# Editing a minibinder against a MaoC domain dehydratase

The target, a MaoC domain protein dehydratase from Pseudomonadota: MKFSDKNYFEDLEIDFTYETPAITVSEAHILGFAGLTGDFTDVHVDETFAQEMGFKGRLAHGLLVLGLIDALKNRCLVSFHVVAALNWNWQFSEPVYIGDRLRAKLTIKEKRLTSKGNRGIVTLGIQGINQDENVVQEGTNQIMVLTRP

The 63-residue starting binder: SSKEEAIERLEELKEEVMDAFKSIAATLEKEGLATPKTLQKLQSAYIEVMNPIDDIIEAIAKL

Predicted complex (target, then binder):
Amino acid sequence: MKFSDKNYFEDLEIDFTYETPAITVSEAHILGFAGLTGDFTDVHVDETFAQEMGFKGRLAHGLLVLGLIDALKNRCLVSFHVVAALNWNWQFSEPVYIGDRLRAKLTIKEKRLTSKGNRGIVTLGIQGINQDENVVQEGTNQIMVLTRP
Amino acid sequence: SSKEEAIERLEELKEEVMDAFKSIAATLEKEGLATPKTLQKLQSAYIEVMNPIDDIIEAIAKL
């Protein structure tokens, strides 16, 4: 595994684990995502409604949090020669609130060459973790990575 | 605004920090010093530098 430059498929080590810096979830994230997608479901945008439902306050959209976790990969020293994202299999385990501090822990679970052998498919195990060390979201992401020329 | 300018300068600092840590990693790798333990410490240090910069950006954004 390299930290100095993007990794090719051959550089990847099964069971290698790495972490991201943190990001704090803001009202701007939630309202921006609502405006972009049109998802103004009351639990995300109405503080009183969310509290009446038993939450601390407005919840971040599950897909917003997934997007934030995915983007945190770009802030790591560990990076890959990614061609494409192929698959997400994802669980939404805990509510995420404004002010929550998120980071991700990533593990290389599997890798295999394509039939042509010029690219490989890598399965990343990902945990989104809050300030209390609780896993709030988790699952797998499959990406296509270049082989070394 | 001056607030937006300050945030932009801090985002530039984050890029400089990342580049510096990648350069350190390149030196360690070239010299055969990039052990798993050393790289783990480097990653931890990188995170500890980056997180406070993001905290400052967030504080300024709320002004």

The site consists of target loops carrying Phe3, Ser4, Pro21, Ala22, Leu77 and Val78, a helix carrying Arg75, and strands carrying Tyr18, Glu19, Thr24 and Arg101. Two binder helices lie against it. All structures and binding effects described here, however plausible, are computed rather than measured. Each round edits the best binder so far, called the parent.

## Round 1: Ala25 to Gly

Binder Ala25, in helix 1, rests against target Phe3 and Ser4. The predicted effect of changing it to Gly is negative. Glycine only grazes Ser4, suggesting that the methyl group provides useful packing or steadies the helix.

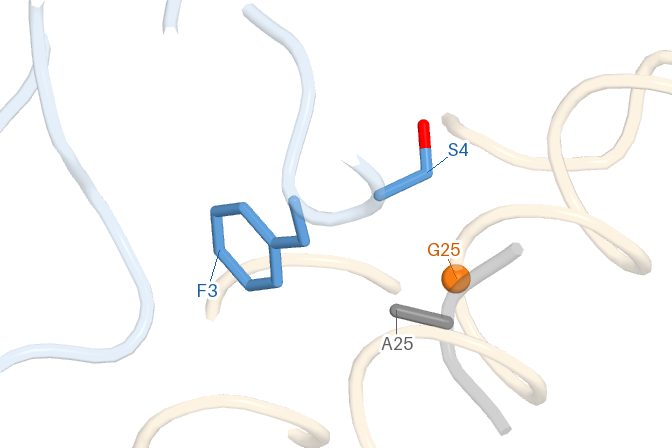
Ala25 to Gly, with the old side chain gray, the new residue orange, and target Phe3 and Ser4 blue. In every panel, a dashed line is a polar contact in that particular model; some don't hold up in repeat predictions, and the text doesn't count them.

## Round 2: Leu39 to Phe, Met50 to Leu

In helix 2, Leu39 touches target Phe3 and Met50 touches target Pro21. The double variant, modelled in complex, is seemingly a stronger binder and becomes the parent. Phe39 also reaches target Val78, while Leu50 keeps the Pro21 contact. The pose shifts, and binder Glu11 replaces Asp54 in pairing with target Arg75. The larger ring may help, but neither edit is isolated.

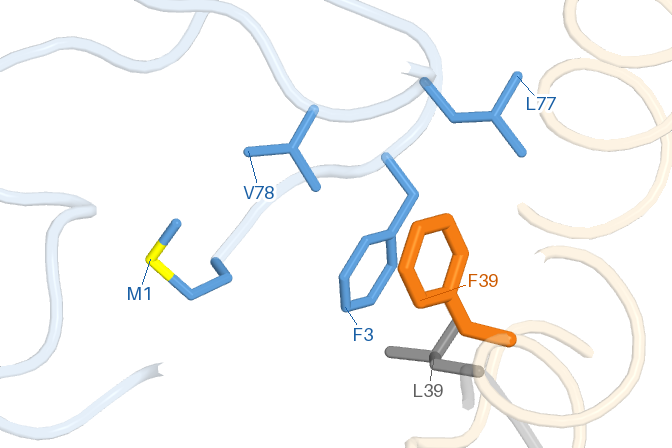
Leu39 to Phe beside target Phe3, Leu77 and Val78.

## Round 3: Phe39 to Val, Asp55 to Pro

Phe39 spans target Phe3 and Val78, and Asp55 forms a salt bridge with target Arg101. The variant's predicted binding falls far short of the parent's. Valine misses Val78, while proline loses the bridge and probably distorts helix 2.

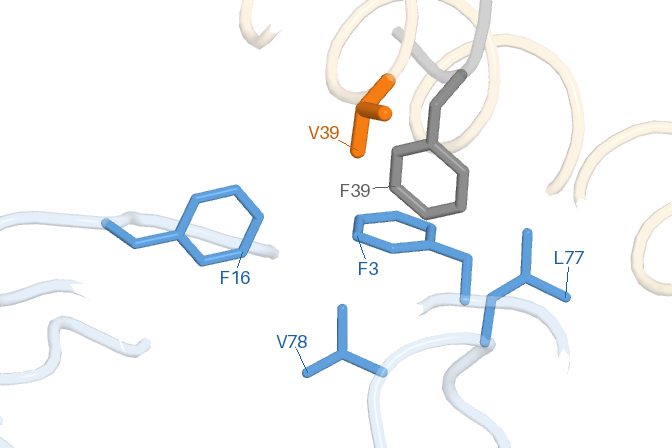
Phe39 to Val among target Phe3, Phe16, Leu77 and Val78.

## Round 4: Phe39 to Tyr, Glu58 to Leu

Phe39 lies against target Phe3 and Val78, and Glu58 pairs with target Arg101. Adding these edits is expected to make binding much weaker. The variant cannot be placed reliably, so its contacts offer no explanation.

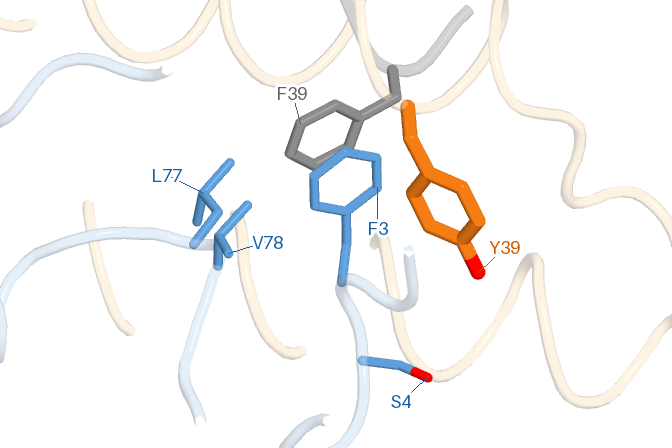
Phe39 to Tyr with target Phe3, Ser4, Leu77 and Val78.

## Round 5: Gln43 to Glu

Gln43, in helix 2, brushes target Tyr18, Glu19 and Leu77. In the modelled complex, Glu here reduces affinity. It nonetheless contacts target Phe3 and Tyr18 and hydrogen-bonds to the Glu19 backbone. The cost may come from approaching acidic Glu19, or from binder Lys14 losing its bond to target Ala22.

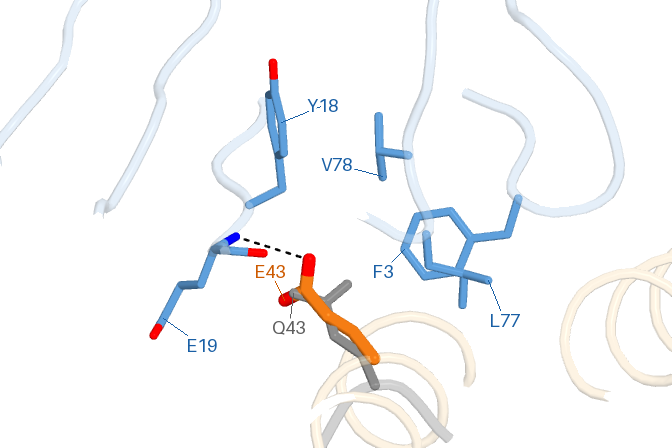
Gln43 to Glu near target Phe3, Tyr18 and Glu19.

## Round 6: Ala26 to His, Phe39 to Leu

Ala26 scarcely reaches target Ser4, while Phe39 meets target Phe3 and Val78. If we introduce both edits, we see looser predicted binding. His26 leans on Ser4, but Leu39 gives up Val78, a plausible source of the loss.

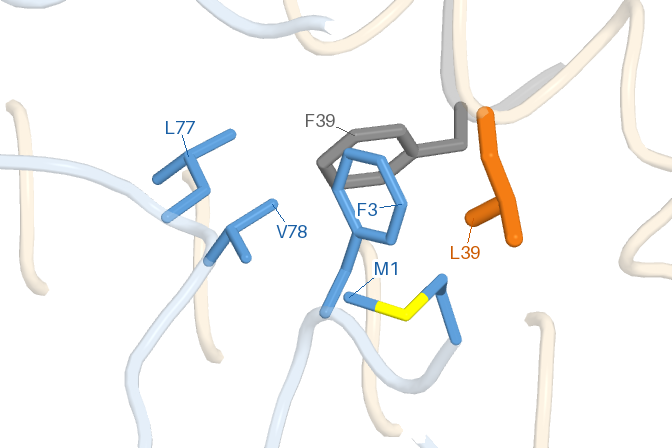
Phe39 to Leu beside target Phe3, Leu77 and Val78.

## Round 7: Glu11 to Asp, Lys14 to Gly, Gln43 to Tyr

Glu11 pairs with target Arg75, Lys14 bonds to the target's Ala22 backbone, and Gln43 skims target Tyr18, Glu19 and Leu77. The computed effect of the three edits on binding is strongly negative. No dependable pose emerges, and no single edit can be blamed.

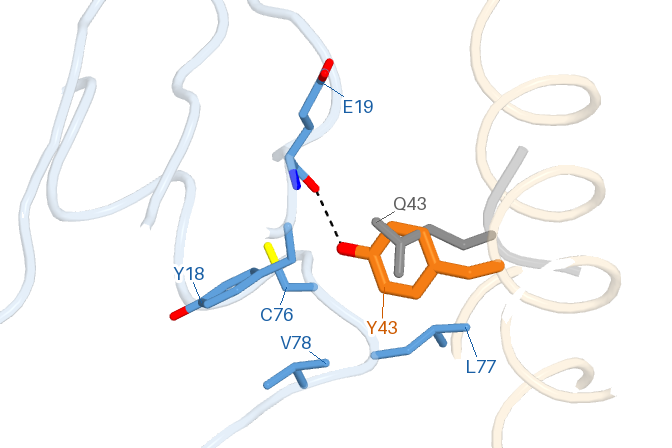
Gln43 to Tyr with target Tyr18, Glu19 and Leu77.

## Round 8: Phe39 to Tyr

Phe39, against target Phe3 and Val78, now changes alone. The modelled variant appears to be a weaker binder. Tyrosine keeps Phe3 but loses Val78, so its hydroxyl probably suits this nonpolar patch poorly. The steeper fall in round 4 suggests that Glu58 to Leu adds a penalty there.

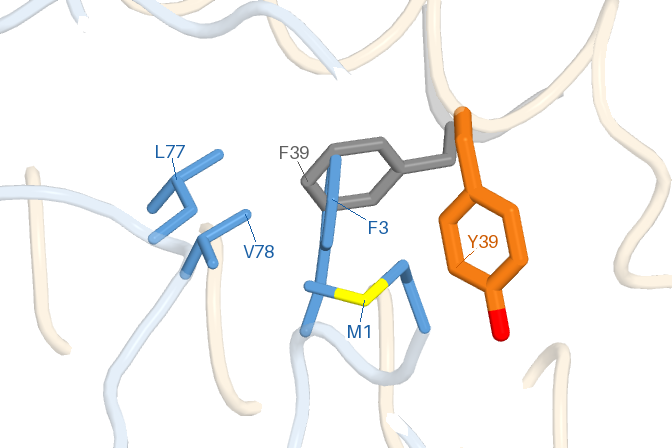
Phe39 to Tyr beside target Met1, Phe3, Leu77 and Val78.

## Round 9: Leu42 to Ala, Asp54 to Glu

In helix 2, Leu42 covers target Leu77, and Asp54 meets target Arg101 with a backbone hydrogen bond. The variant underperforms the parent in predicted binding. Glu54 gains hydrogen bonds to target Thr24, but Ala42 hardly reaches Leu77, and the lost hydrophobic packing may outweigh them.

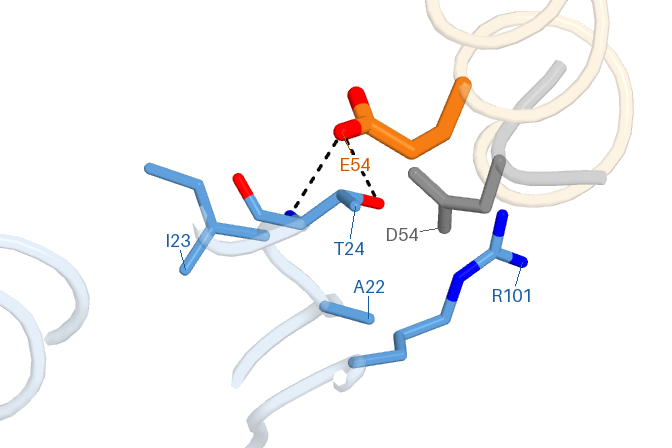
Asp54 to Glu near target Ala22, Thr24 and Arg101.

## Round 10: Phe39 to Leu, Ile47 to Val, Glu58 to Asp

On the target, Phe39 contacts Phe3 and Val78, Ile47 contacts Pro21, and Glu58 pairs with Arg101. Shrinking all three is expected to weaken binding. Asp58 keeps the salt bridge and bonds to target Thr24, but Leu39 loses Val78 and Val47 loses Pro21. Thinner packing is the likely cause.

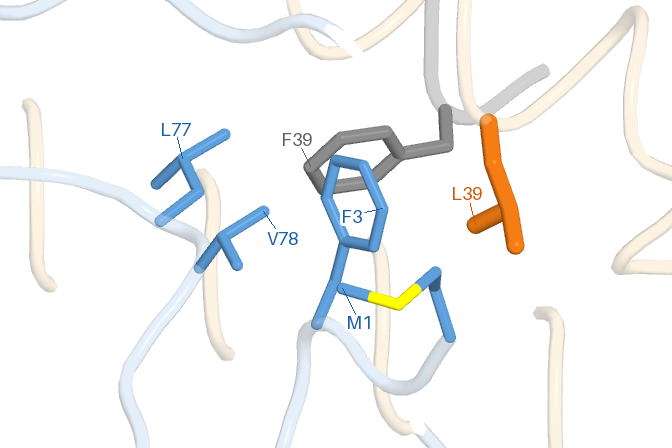
Phe39 to Leu with target Met1, Phe3, Leu77 and Val78.

## Round 11: Lys14 to Gly, Glu58 to Asp

Lys14 bonds to the target's Ala22 backbone near Arg75, and Glu58 pairs with target Arg101. Together the edits are computed to reduce affinity. Asp58 again keeps its bridge and adds target Thr24, whereas Gly14 makes no lasting contact and may loosen helix 1.

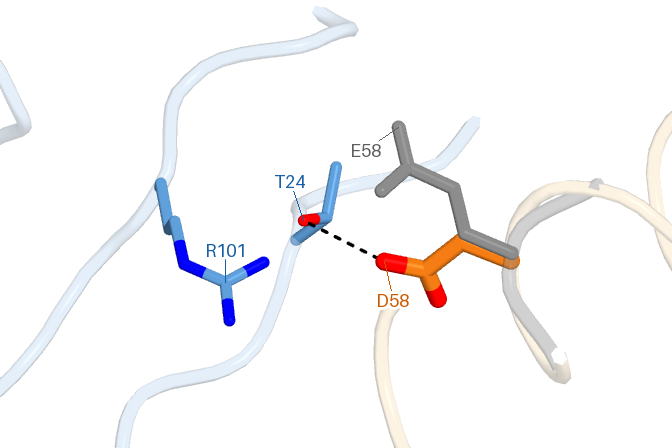
Glu58 to Asp near target Thr24 and Arg101, with the old binder laid onto the new pose.

## Round 12: Gln43 to Glu, Leu50 to Asp, Glu58 to Asp

In the parent, still that of round 2, Gln43 brushes target Tyr18, Glu19 and Leu77, Leu50 rests on target Pro21, and Glu58 pairs with target Arg101. If we introduce all three edits, we see tighter predicted binding, and they are carried forward.

Asp50 keeps Pro21 and takes over the salt bridge to target Arg75 from binder Glu11. Glu43 bonds to the Glu19 backbone, binder Asn51 bonds to the target's Ala22 backbone, and Asp58 only grazes target Thr24. Since Glu43 alone fares worse and Asp58 appears in two rejected variants, Asp50 is the likeliest contributor, though it is not tested alone.

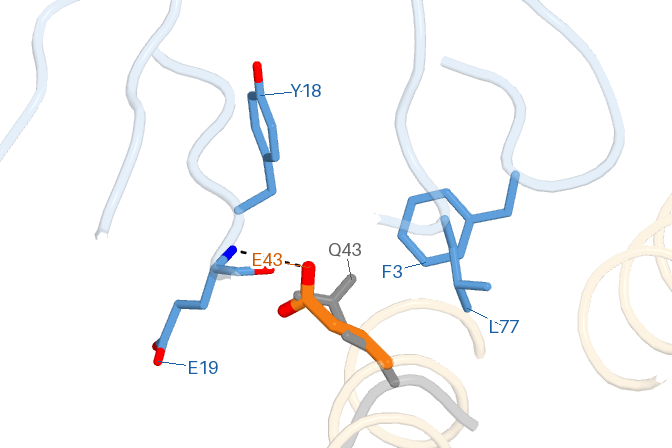
Gln43 to Glu among target Phe3, Tyr18, Glu19 and Leu77.

## Round 13: Asp54 to Ser

Asp54 now lies against target Arg75 without a salt bridge. The predicted effect of Ser on binding is positive, and this variant becomes the parent. Ser54 merely brushes target Ala22, but binder Lys14 gains packing and a backbone hydrogen bond with Arg75, and binder Glu15 gains a salt bridge to it. Removing an acid one turn from Asp50 may ease repulsion and free Arg75 to engage helix 1.

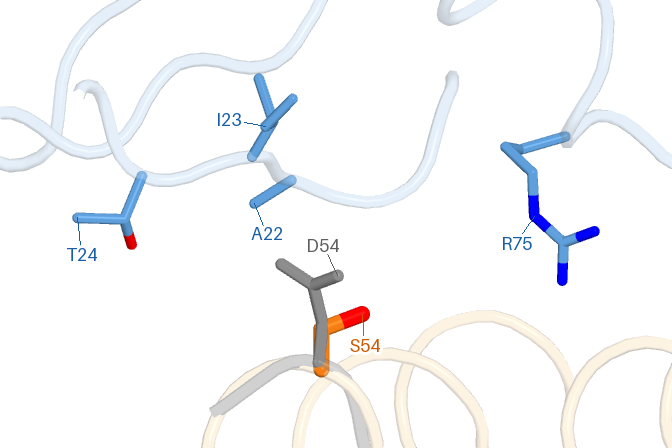
Asp54 to Ser near target Ala22, Thr24 and Arg75.

## Round 14: Glu15 to Gln, Leu42 to Asp

Glu15 pairs with target Arg75, and Leu42 lightly touches target Phe3 and Leu77. The modelled variant seems a far weaker binder. Its pose is uncertain, but neutralizing a salt-bridge partner and placing a charge beside hydrophobic residues could both be costly.

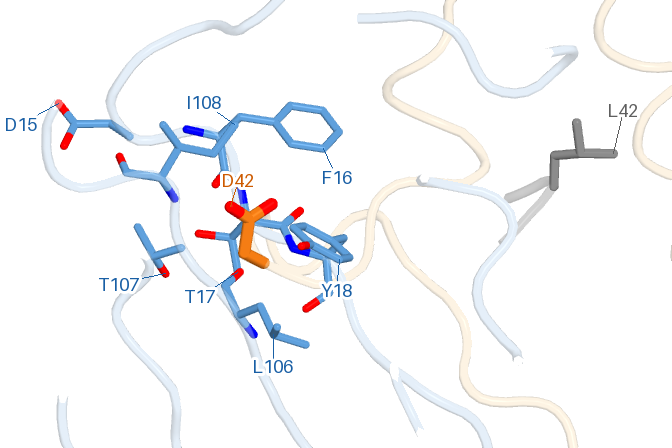
Leu42 to Asp, with the variant laid onto the parent's pose and target residues including Phe16, Tyr18 and Leu106.

## Round 15: Glu29 to Ser, Asn51 to Arg

Glu29 touches target Lys2 and hydrogen-bonds to target Ser4 and the Phe3 backbone. Asn51 touches target Pro21 and bonds to the adjacent Ala22 backbone. The variant's predicted binding trails the parent's. Ser29 just reaches Phe3 and Arg51 grazes target Arg101, so the missing hydrogen bonds probably matter.

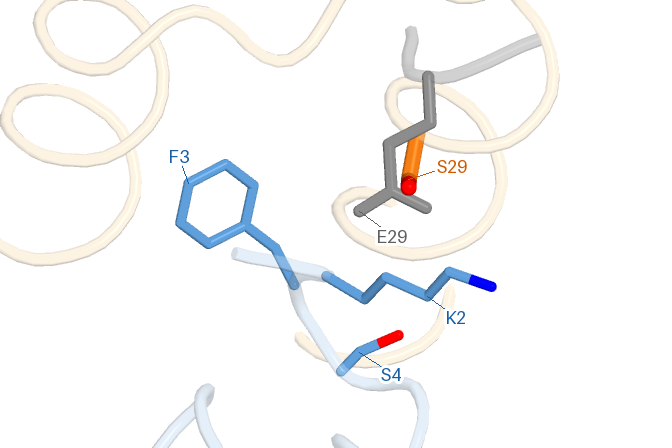
Glu29 to Ser beside target Lys2, Phe3 and Ser4.

## Round 16: Lys14 to Glu

Lys14 lies against target Arg75 and shares a backbone hydrogen bond with it, despite their like charges. Reversing its charge is expected to make binding weaker. Glu14 hardly contacts Arg75, and binder Glu15 loses its salt bridge. The existing arrangement apparently matters more than simple charge matching.

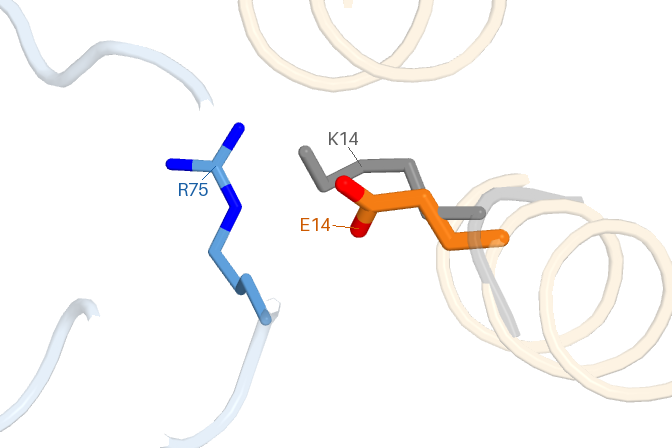
Lys14 to Glu beside target Arg75.

## The resulting binder

The best design is that of round 13, predicted to bind far better than the start, with a confidently modelled interface. It carries Leu39 to Phe, Gln43 to Glu, Met50 to Asp, Asp54 to Ser and Glu58 to Asp.

Its sequence: SSKEEAIERLEELKEEVMDAFKSIAATLEKEGLATPKTFQKLESAYIEVDNPISDIIDAIAKL

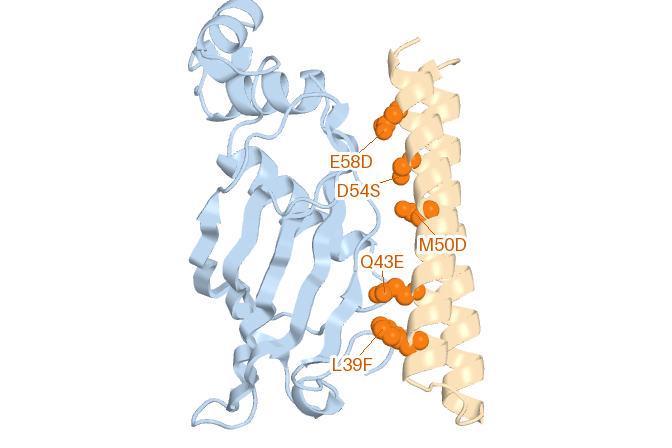
The final complex, with the target pale blue, the binder pale orange, and side chains that differ from the start as orange spheres.

## What the target wants

Against target Phe3, Leu77 and Val78, the predictions favor nonpolar binder residues: Phe39, Ala25 and probably Leu42, alongside the unedited Phe21. Binder Ile47 and the unedited Tyr46 extend this packing over target Pro21.

Around target Arg75, they favor salt bridges from binder Glu15 and Asp50, packing from Lys14, and a small, neutral Ser54. Binder Asp55 supplies an acid for target Arg101, while binder Glu29, Glu43 and Asn51 hydrogen-bond to the target backbone, although Glu43 is favored only in combination.

The predictions argue against Gly25, Tyr39 and Glu14 in the binder, each tested alone. Less directly, they discourage shrinking the hydrophobic side chains at 39, 42 and 47, charging position 42, removing the hydrogen bonds at 29 and 51, and putting glycine at 14 or proline at 55.